Interviewer: The target is tRNA threonylcarbamoyladenosine biosynthesis protein TsaE: MKIYTYSEEETKILGKIIGEFIKSEGIKVVALYGEMGAGKTVLTKGIASAFGIDEKNIASSSFVIISHYPEHNFYHIDLYRIENITKEDMDLWDYFESGVCVIEWAEKLSELPEKTLKITIDLASENSRIFNLEF

The starting antibody Fv, with its heavy (HC) and light (LC) chains each numbered sequentially, is: VH: QVQLVQSGAEVKKPGASVKVSCKASGYTFTGSSMNWMRQAPGQGLEWMGWILNNTNIKKYADKFQGRVTFTLDTSISTAYMELSRLRSDDTAVYYCARLDEELEVIDYWGQGTLVTVSS VL: DVVMTQSPLSLPVTLGQPASISCRSSQSVVDYNGNTMLHWYLQKPGQSPQLLIYKVSNRFSGVPDRFSGSGSGTDFTLKISRVEAEDVGVYYCMQTGQSEFTFGQGTKLEIK

Backbone model:
Amino acid sequence: MKIYTYSEEETKILGKIIGEFIKSEGIKVVALYGEMGAGKTVLTKGIASAFGIDEKNIASSSFVIISHYPEHNFYHIDLYRIENITKEDMDLWDYFESGVCVIEWAEKLSELPEKTLKITIDLASENSRIFNLEF
Amino acid sequence: QVQLVQSGAEVKKPGASVKVSCKASGYTFTGSSMNWMRQAPGQGLEWMGWILNNTNIKKYADKFQGRVTFTLDTSISTAYMELSRLRSDDTAVYYCARLDEELEVIDYWGQGTLVTVSS
Amino acid sequence: DVVMTQSPLSLPVTLGQPASISCRSSQSVVDYNGNTMLHWYLQKPGQSPQLLIYKVSNRFSGVPDRFSGSGSGTDFTLKISRVEAEDVGVYYCMQTGQSEFTFGQGTKLEIK
Repeated sequence: MKIYTYSEEETKILGKIIGEFIKSEGIKVVALYGEMGAGKTVLTKGIASAFGIDEKNIASSSFVIISHYPEHNFYHIDLYRIENITKEDMDLWDYFESGVCVIEWAEKLSELPEKTLKITIDLASENSRIFNLEF
Repeated sequence: QVQLVQSGAEVKKPGASVKVSCKASGYTFTGSSMNWMRQAPGQGLEWMGWILNNTNIKKYADKFQGRVTFTLDTSISTAYMELSRLRSDDTAVYYCARLDEELEVIDYWGQGTLVTVSS
Repeated sequence: DVVMTQSPLSLPVTLGQPASISCRSSQSVVDYNGNTMLHWYLQKPGQSPQLLIYKVSNRFSGVPDRFSGSGSGTDFTLKISRVEAEDVGVYYCMQTGQSEFTFGQGTKLEIK
């Protein structure tokens, strides 16, 4: 399914809709794919807002790799700084089973849980984005 | 005040292992990474990797992959670096250093731990 | 890996004179947020390294304003406007823009 947005605000609204959807369907892993500047963090802020998490609390630093929001058992995972991870070197699967995970730079992983919502984000123009959702 | 206090100097034989501790104080230990560097006598600095202080997530520099292990004890705000199968060219001062997540820079360093590997 | 090349490796300076240290990276050190992740450290004799400048030109807290950093692309410079006796030590540039963090070889500053 393809969805278009024409601003950051529309992308956050889309993120909130996705967040409500994954809550209702019991989906625990959202994997985000896309180039630098595509809007992965903006979409993540929207998704987190469906869990009552203020967007300013979503980390933007590439050195904050895992953020846990314990009141909602929500994890924001940013794999930008990690290359060619093996399961032996990281316990990511423990996080996938313990709460809702939104993963930026999911292309860094060789495999994902079976019940994963995959979202590919492409630039359509300067201010517009294309979201391809696969479940 | 941010402070990183490392364990004392060690003398090891080739083939042994060494474990260096780094106790942090003066900041929130969880939510940042601890970096490890070393410096052979009279030589420059070499990065060994990092560990994220609230998880088991870590990155080892390619040169040390398979010989180095980073661990944590968050209950005492302490990071550990273990280097195995020691060689004479592992003789160096080993440093832990904090990465400030807001400034995105390694800002404070431990005092260093001399590890001497001799036959 | 990103090779960081410092010049000169040895820098004798007269007290009160300016000093300049060059650092060149073999590839881009810009991260995905557009930050140029190039930092400068001083290791005084017998001490641990201390941060001077981060992200090219930002002076760390407590660092005197005689220290300044500049650069663009892959070429970076640390300047000391008037060298003091306490500035003696080895200066390192470091990049954290890539997955493997790398240091320059160091520049030993001495008072002649």

Designer: All structures and outcomes here are computational predictions, untested by experiment.

Interviewer: What does the first step, LC Y32K, do?

Designer: Predicted affinity is far higher, and this becomes the reference, the design to beat. The tyrosine in CDR-L1 hydrogen bonds to target Asp78 and lies against Met36, Ser62, Tyr80 and Trp105. Lysine gives up Trp105 but forms a salt bridge with Asp78, a hydrogen bond to the Ser60 backbone and another from its own backbone to Tyr80. Pairing opposite charges probably drives the gain.

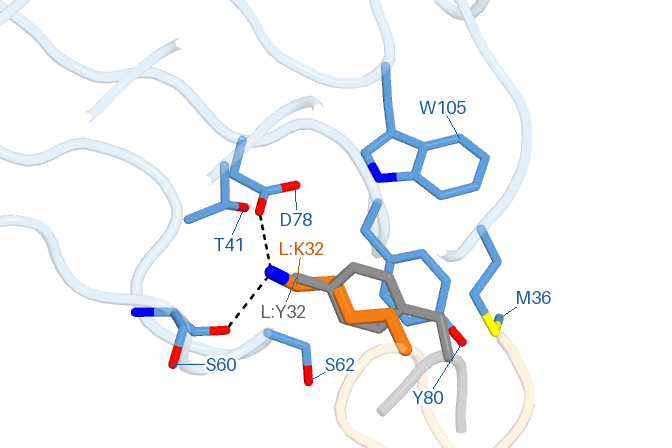
LC Y32K, with the old side chain gray, the new one orange and target residues, including Ser60, Asp78 and Tyr80, blue. Throughout, dashed lines are the polar contacts of just the one model drawn; the description keeps to bonds found in a majority of the models.

Interviewer: What about HC E104W, in CDR-H3?

Designer: It ranks far lower. Glutamate hydrogen bonds to target Ser61 and rests against Ser61 and Phe63. The variant cannot be placed reliably, so I can only infer that tryptophan is too bulky or cannot replace that bond.

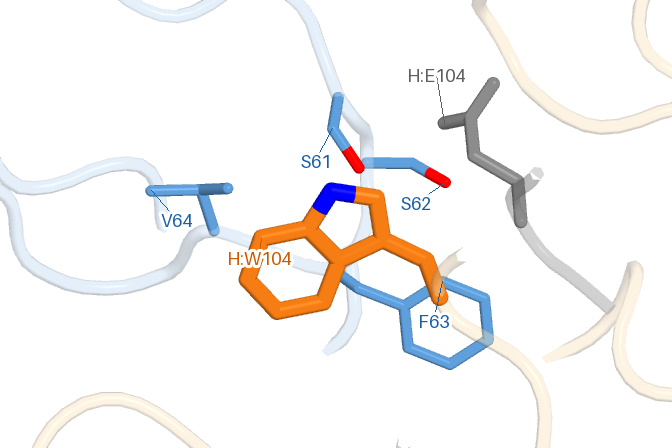
HC E104W beside target Ser61, Ser62, Phe63 and Val64.

Interviewer: And LC F101R, in CDR-L3?

Designer: That replacement is predicted to destabilize the complex greatly. The phenylalanine contacts target Phe63, while arginine yields no dependable binding geometry. A charged group probably suits this hydrophobic contact poorly.

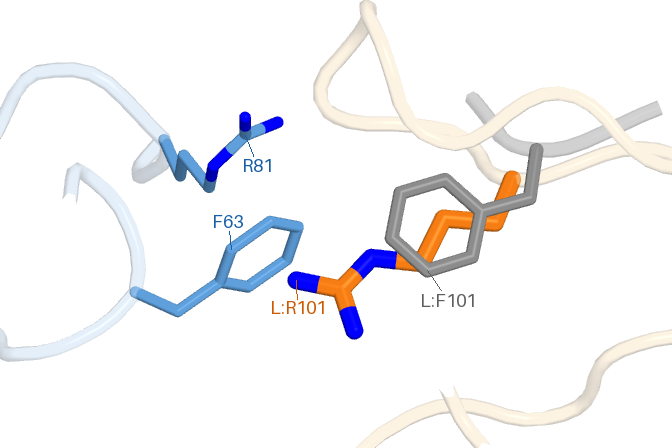
LC F101R with target Phe63 and Arg81.

Interviewer: How does HC L99W fare?

Designer: Predicted affinity is much lower. This CDR-H3 leucine also meets target Phe63. Tryptophan is hydrophobic too, but may be too large for the space, though its placement is too uncertain to confirm that.

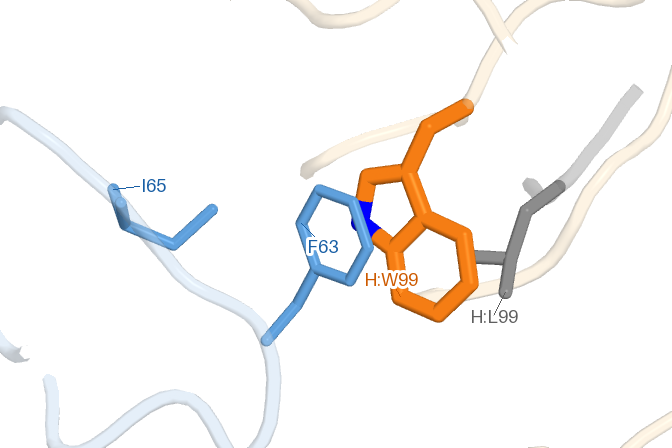
HC L99W near target Phe63 and Ile65.

Interviewer: What happens with HC I57L, in CDR-H2?

Designer: It ranks about the same, so the reference keeps isoleucine. Isoleucine touches target Ile65 and Ile66, whereas leucine reaches only Ile66. The position seems to tolerate a differently branched side chain of the same size.

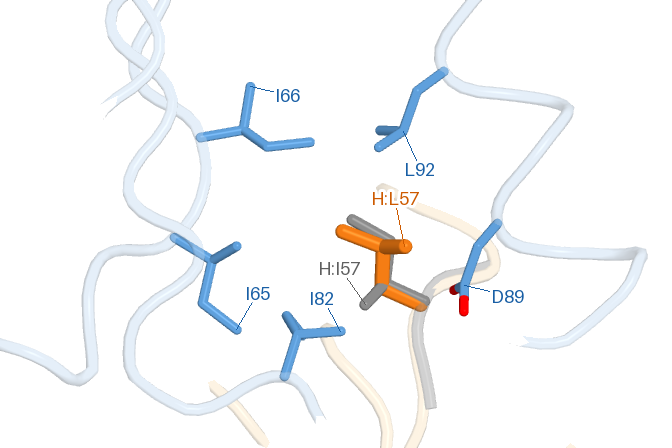
HC I57L with target Ile65, Ile66 and Ile82.

Interviewer: Back in CDR-L1, what does LC K32M do?

Designer: It ranks lower than the reference. Methionine keeps the packing against target Met36, Ser62 and Tyr80 and adds Trp105, but it loses the Ser60 hydrogen bond and touches Asp78 without a salt bridge. A long, flexible side chain apparently cannot make up for the missing charge.

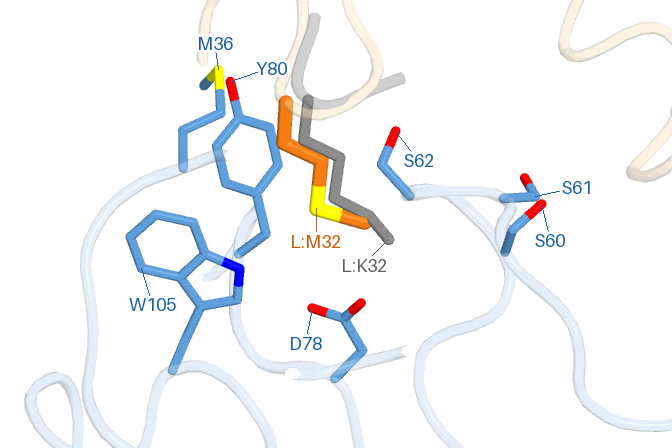
LC K32M among target Met36, Asp78, Tyr80 and Trp105.

Interviewer: And the replacement HC W50Q?

Designer: It is predicted to destabilize the complex. The CDR-H2 tryptophan covers target Ile65 and Ile82, while glutamine makes no lasting contact. The hydrogen bond from LC Ser99 to target Glu83 also disappears. Those isoleucines likely need a broad nonpolar partner.

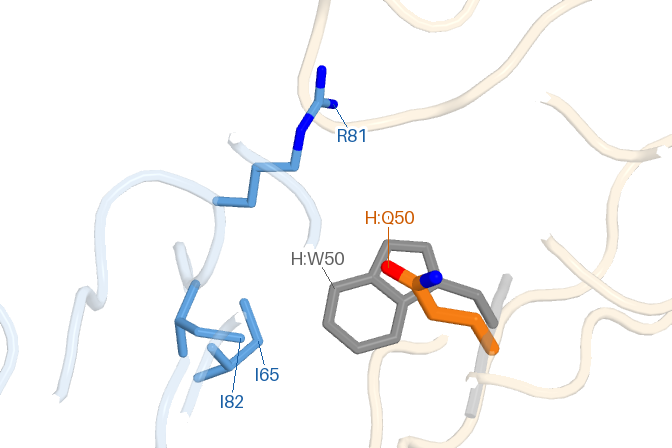
HC W50Q beside target Ile65, Arg81 and Ile82.

Interviewer: Where does LC K32T rank?

Designer: Lower. Threonine still touches target Met36 and Tyr80 but makes none of lysine's polar bonds, presumably because it is short and neutral. A new hydrogen bond from the LC Gly97 backbone to target Tyr80 does not compensate.

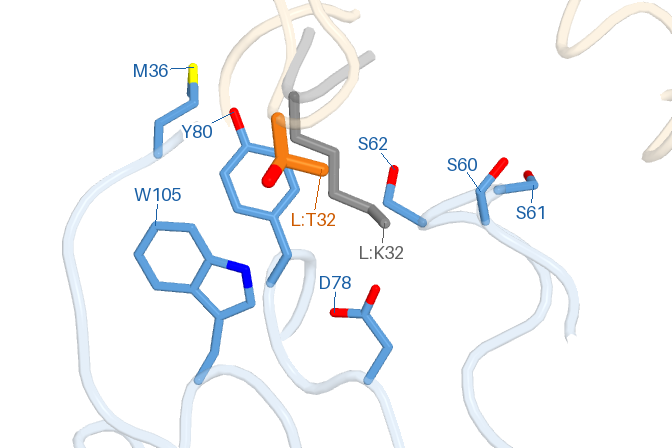
LC K32T with target Met36, Asp78 and Tyr80.

Interviewer: What about LC M37H, also in CDR-L1?

Designer: Predicted affinity is essentially unchanged, and the reference stays. Histidine contacts target Phe63, as methionine does. LC Lys32 loses its hydrogen bond to the target Ser60 backbone, which suggests that this bond is a minor part of lysine's advantage.

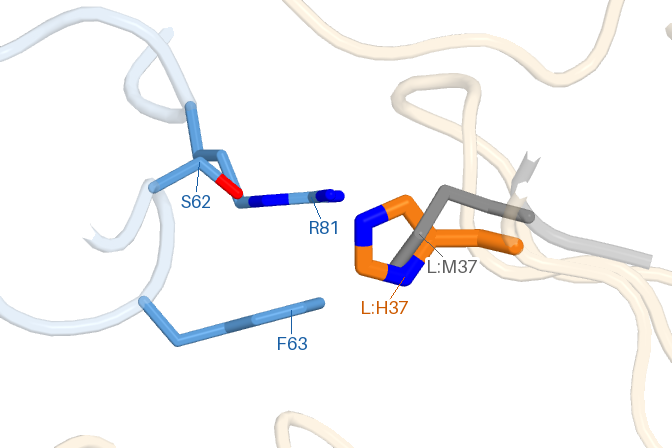
LC M37H near target Ser62, Phe63 and Arg81.

Interviewer: How does LC F101D compare?

Designer: It ranks far below the reference. The ring that meets target Phe63 is gone, and no trustworthy arrangement emerges for aspartate. With either charge faring badly here, the position appears to need a nonpolar surface.

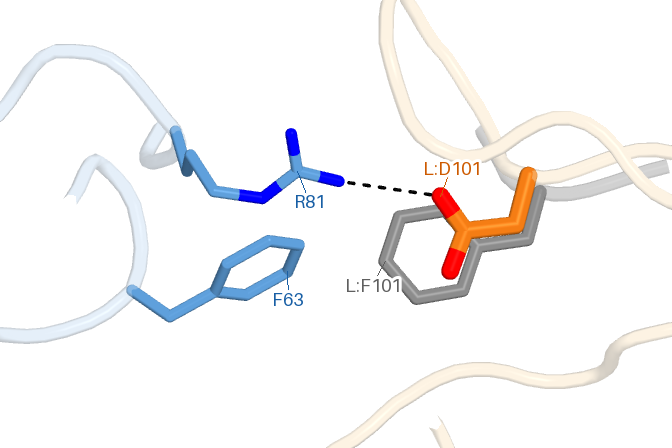
LC F101D beside target Phe63 and Arg81.

Interviewer: What comes of HC L99V?

Designer: Predicted affinity is lower. Valine still touches target Phe63, but LC Met37 no longer does, although LC Phe101 gains contact with target Arg81. The shorter side chain may loosen the packing around Phe63. Taken with the tryptophan result, this suggests that leucine's size fits best.

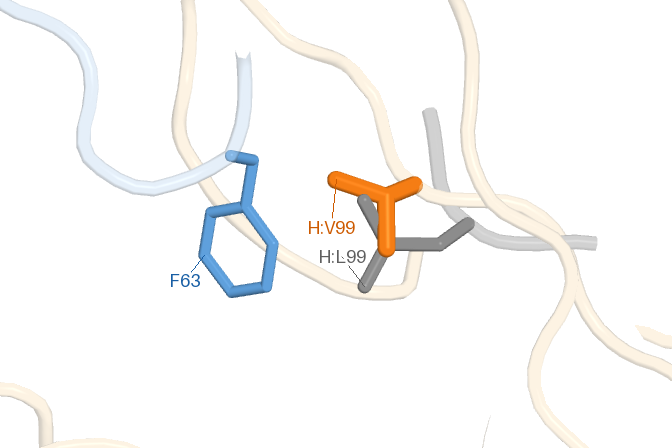
HC L99V with target Phe63.

Interviewer: And LC K32V?

Designer: This step is predicted to destabilize the complex. Valine sits against target Met36, Tyr80 and Trp105, without lysine's salt bridge or hydrogen bonds. Tyrosine, methionine, threonine and valine all trail lysine, and all lack a positive charge to offer Asp78, which is the simplest explanation.

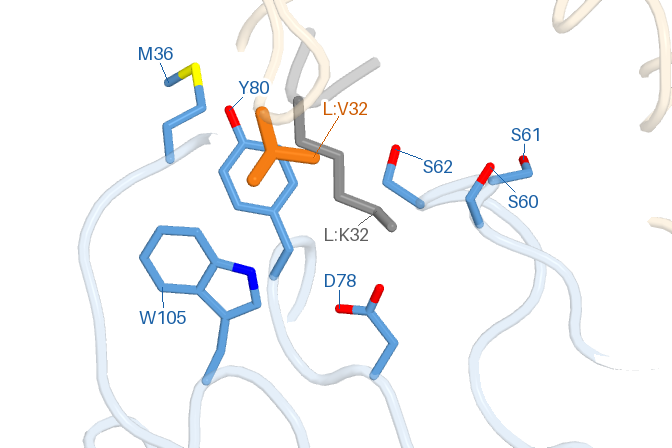
LC K32V among target Met36, Asp78, Tyr80 and Trp105.

Interviewer: What does HC E101M do in CDR-H3?

Designer: It is predicted to stabilize the complex, and it joins LC Y32K in the reference. Glutamate only grazes target Ser61, Phe63 and Val64, whereas methionine settles against Phe63 and Val64. A flexible nonpolar side chain plausibly suits that hydrophobic patch better than a carboxylate, which is costly to remove from water.

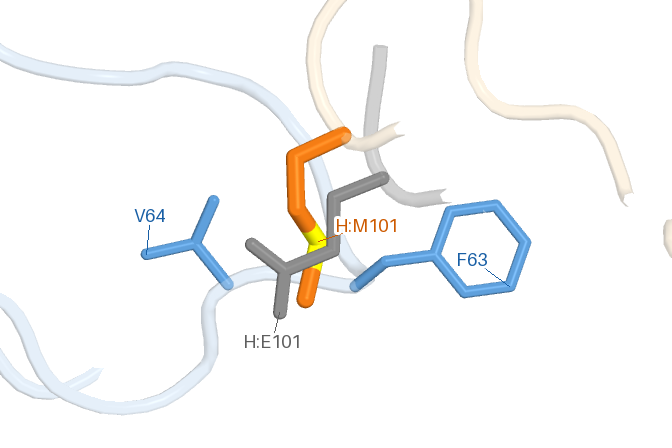
HC E101M beside target Phe63 and Val64.

Interviewer: What about HC L52D, in CDR-H2?

Designer: It ranks higher and is carried into the reference. Aspartate touches target Ile65 just as leucine does, so the local contact does not explain the gain. Elsewhere, hydrogen bonds appear from the HC Met101 backbone to target Ser61, from HC Glu104 to the target Ser62 backbone and from LC Asp31 to target Ser62, while HC Ile57 loses target Ile66. The benefit may come from a small shift across the interface.

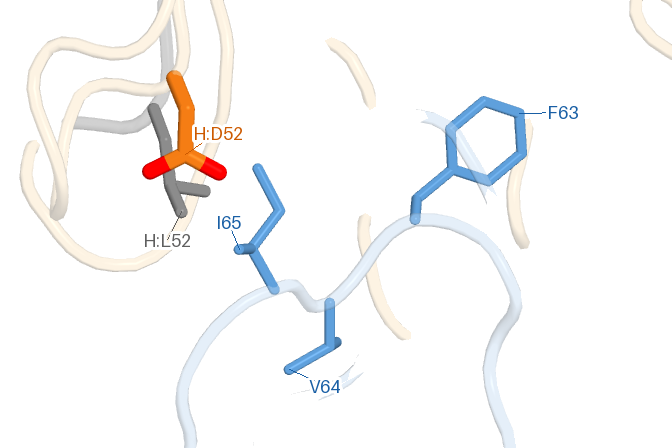
HC L52D near target Phe63, Val64 and Ile65.

Interviewer: And LC M37Q?

Designer: It ranks about level with the reference, so methionine stays. Glutamine preserves the contact with target Phe63. A salt bridge between HC Lys59 and target Glu83 is lost, at no evident net cost.

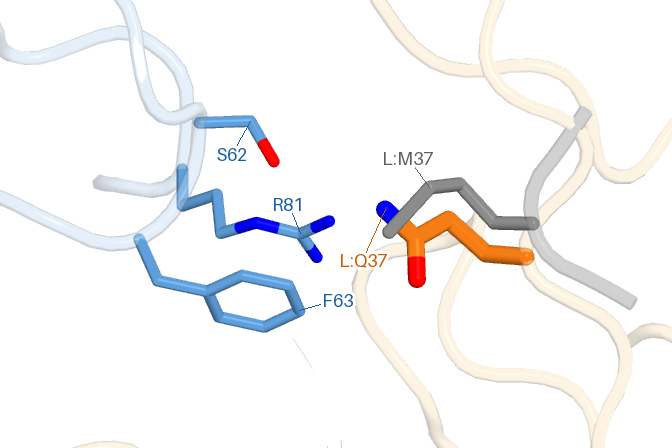
LC M37Q with target Ser62, Phe63 and Arg81.

Interviewer: Which design ranks highest overall?

Designer: The one combining LC Y32K, HC E101M and HC L52D. Its predicted affinity is far higher than that of the start, with moderate confidence in the modelled interface. Its sequence is: VH: QVQLVQSGAEVKKPGASVKVSCKASGYTFTGSSMNWMRQAPGQGLEWMGWIDNNTNIKKYADKFQGRVTFTLDTSISTAYMELSRLRSDDTAVYYCARLDMELEVIDYWGQGTLVTVSS VL: DVVMTQSPLSLPVTLGQPASISCRSSQSVVDKNGNTMLHWYLQKPGQSPQLLIYKVSNRFSGVPDRFSGSGSGTDFTLKISRVEAEDVGVYYCMQTGQSEFTFGQGTKLEIK

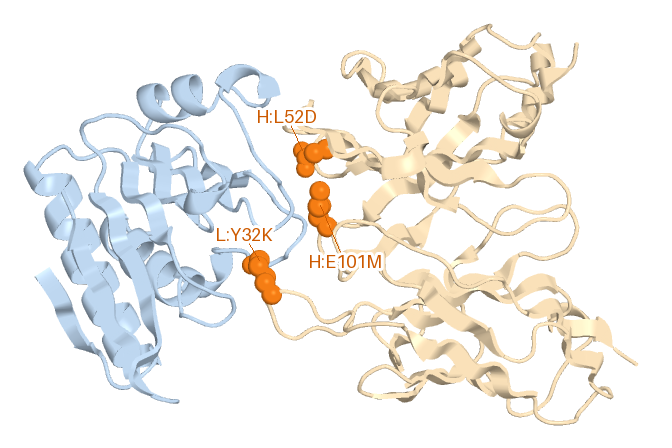
The whole final complex, with the target pale blue, the binder pale orange and the side chains from LC Y32K, HC E101M and HC L52D as orange spheres.

Interviewer: So what does this target want from a binder?

Designer: The predictions favor lysine at LC 32, pairing with target Asp78, and well-fitted hydrophobic side chains around target Phe63: HC Leu99, HC Met101 and LC Phe101. They also favor the broad ring of HC Trp50 over target Ile65 and Ile82, and HC Glu104 hydrogen bonding to the target's Ser61 and Ser62 loop. Aspartate is preferred to leucine at HC 52, perhaps indirectly. There is latitude at HC 57, which accepts leucine, and at LC 37, which accepts histidine or glutamine.

They argue against neutral residues at LC 32, charges at LC 101, tryptophan at HC 99 or HC 104, a shorter side chain at HC 99 and a smaller polar one at HC 50.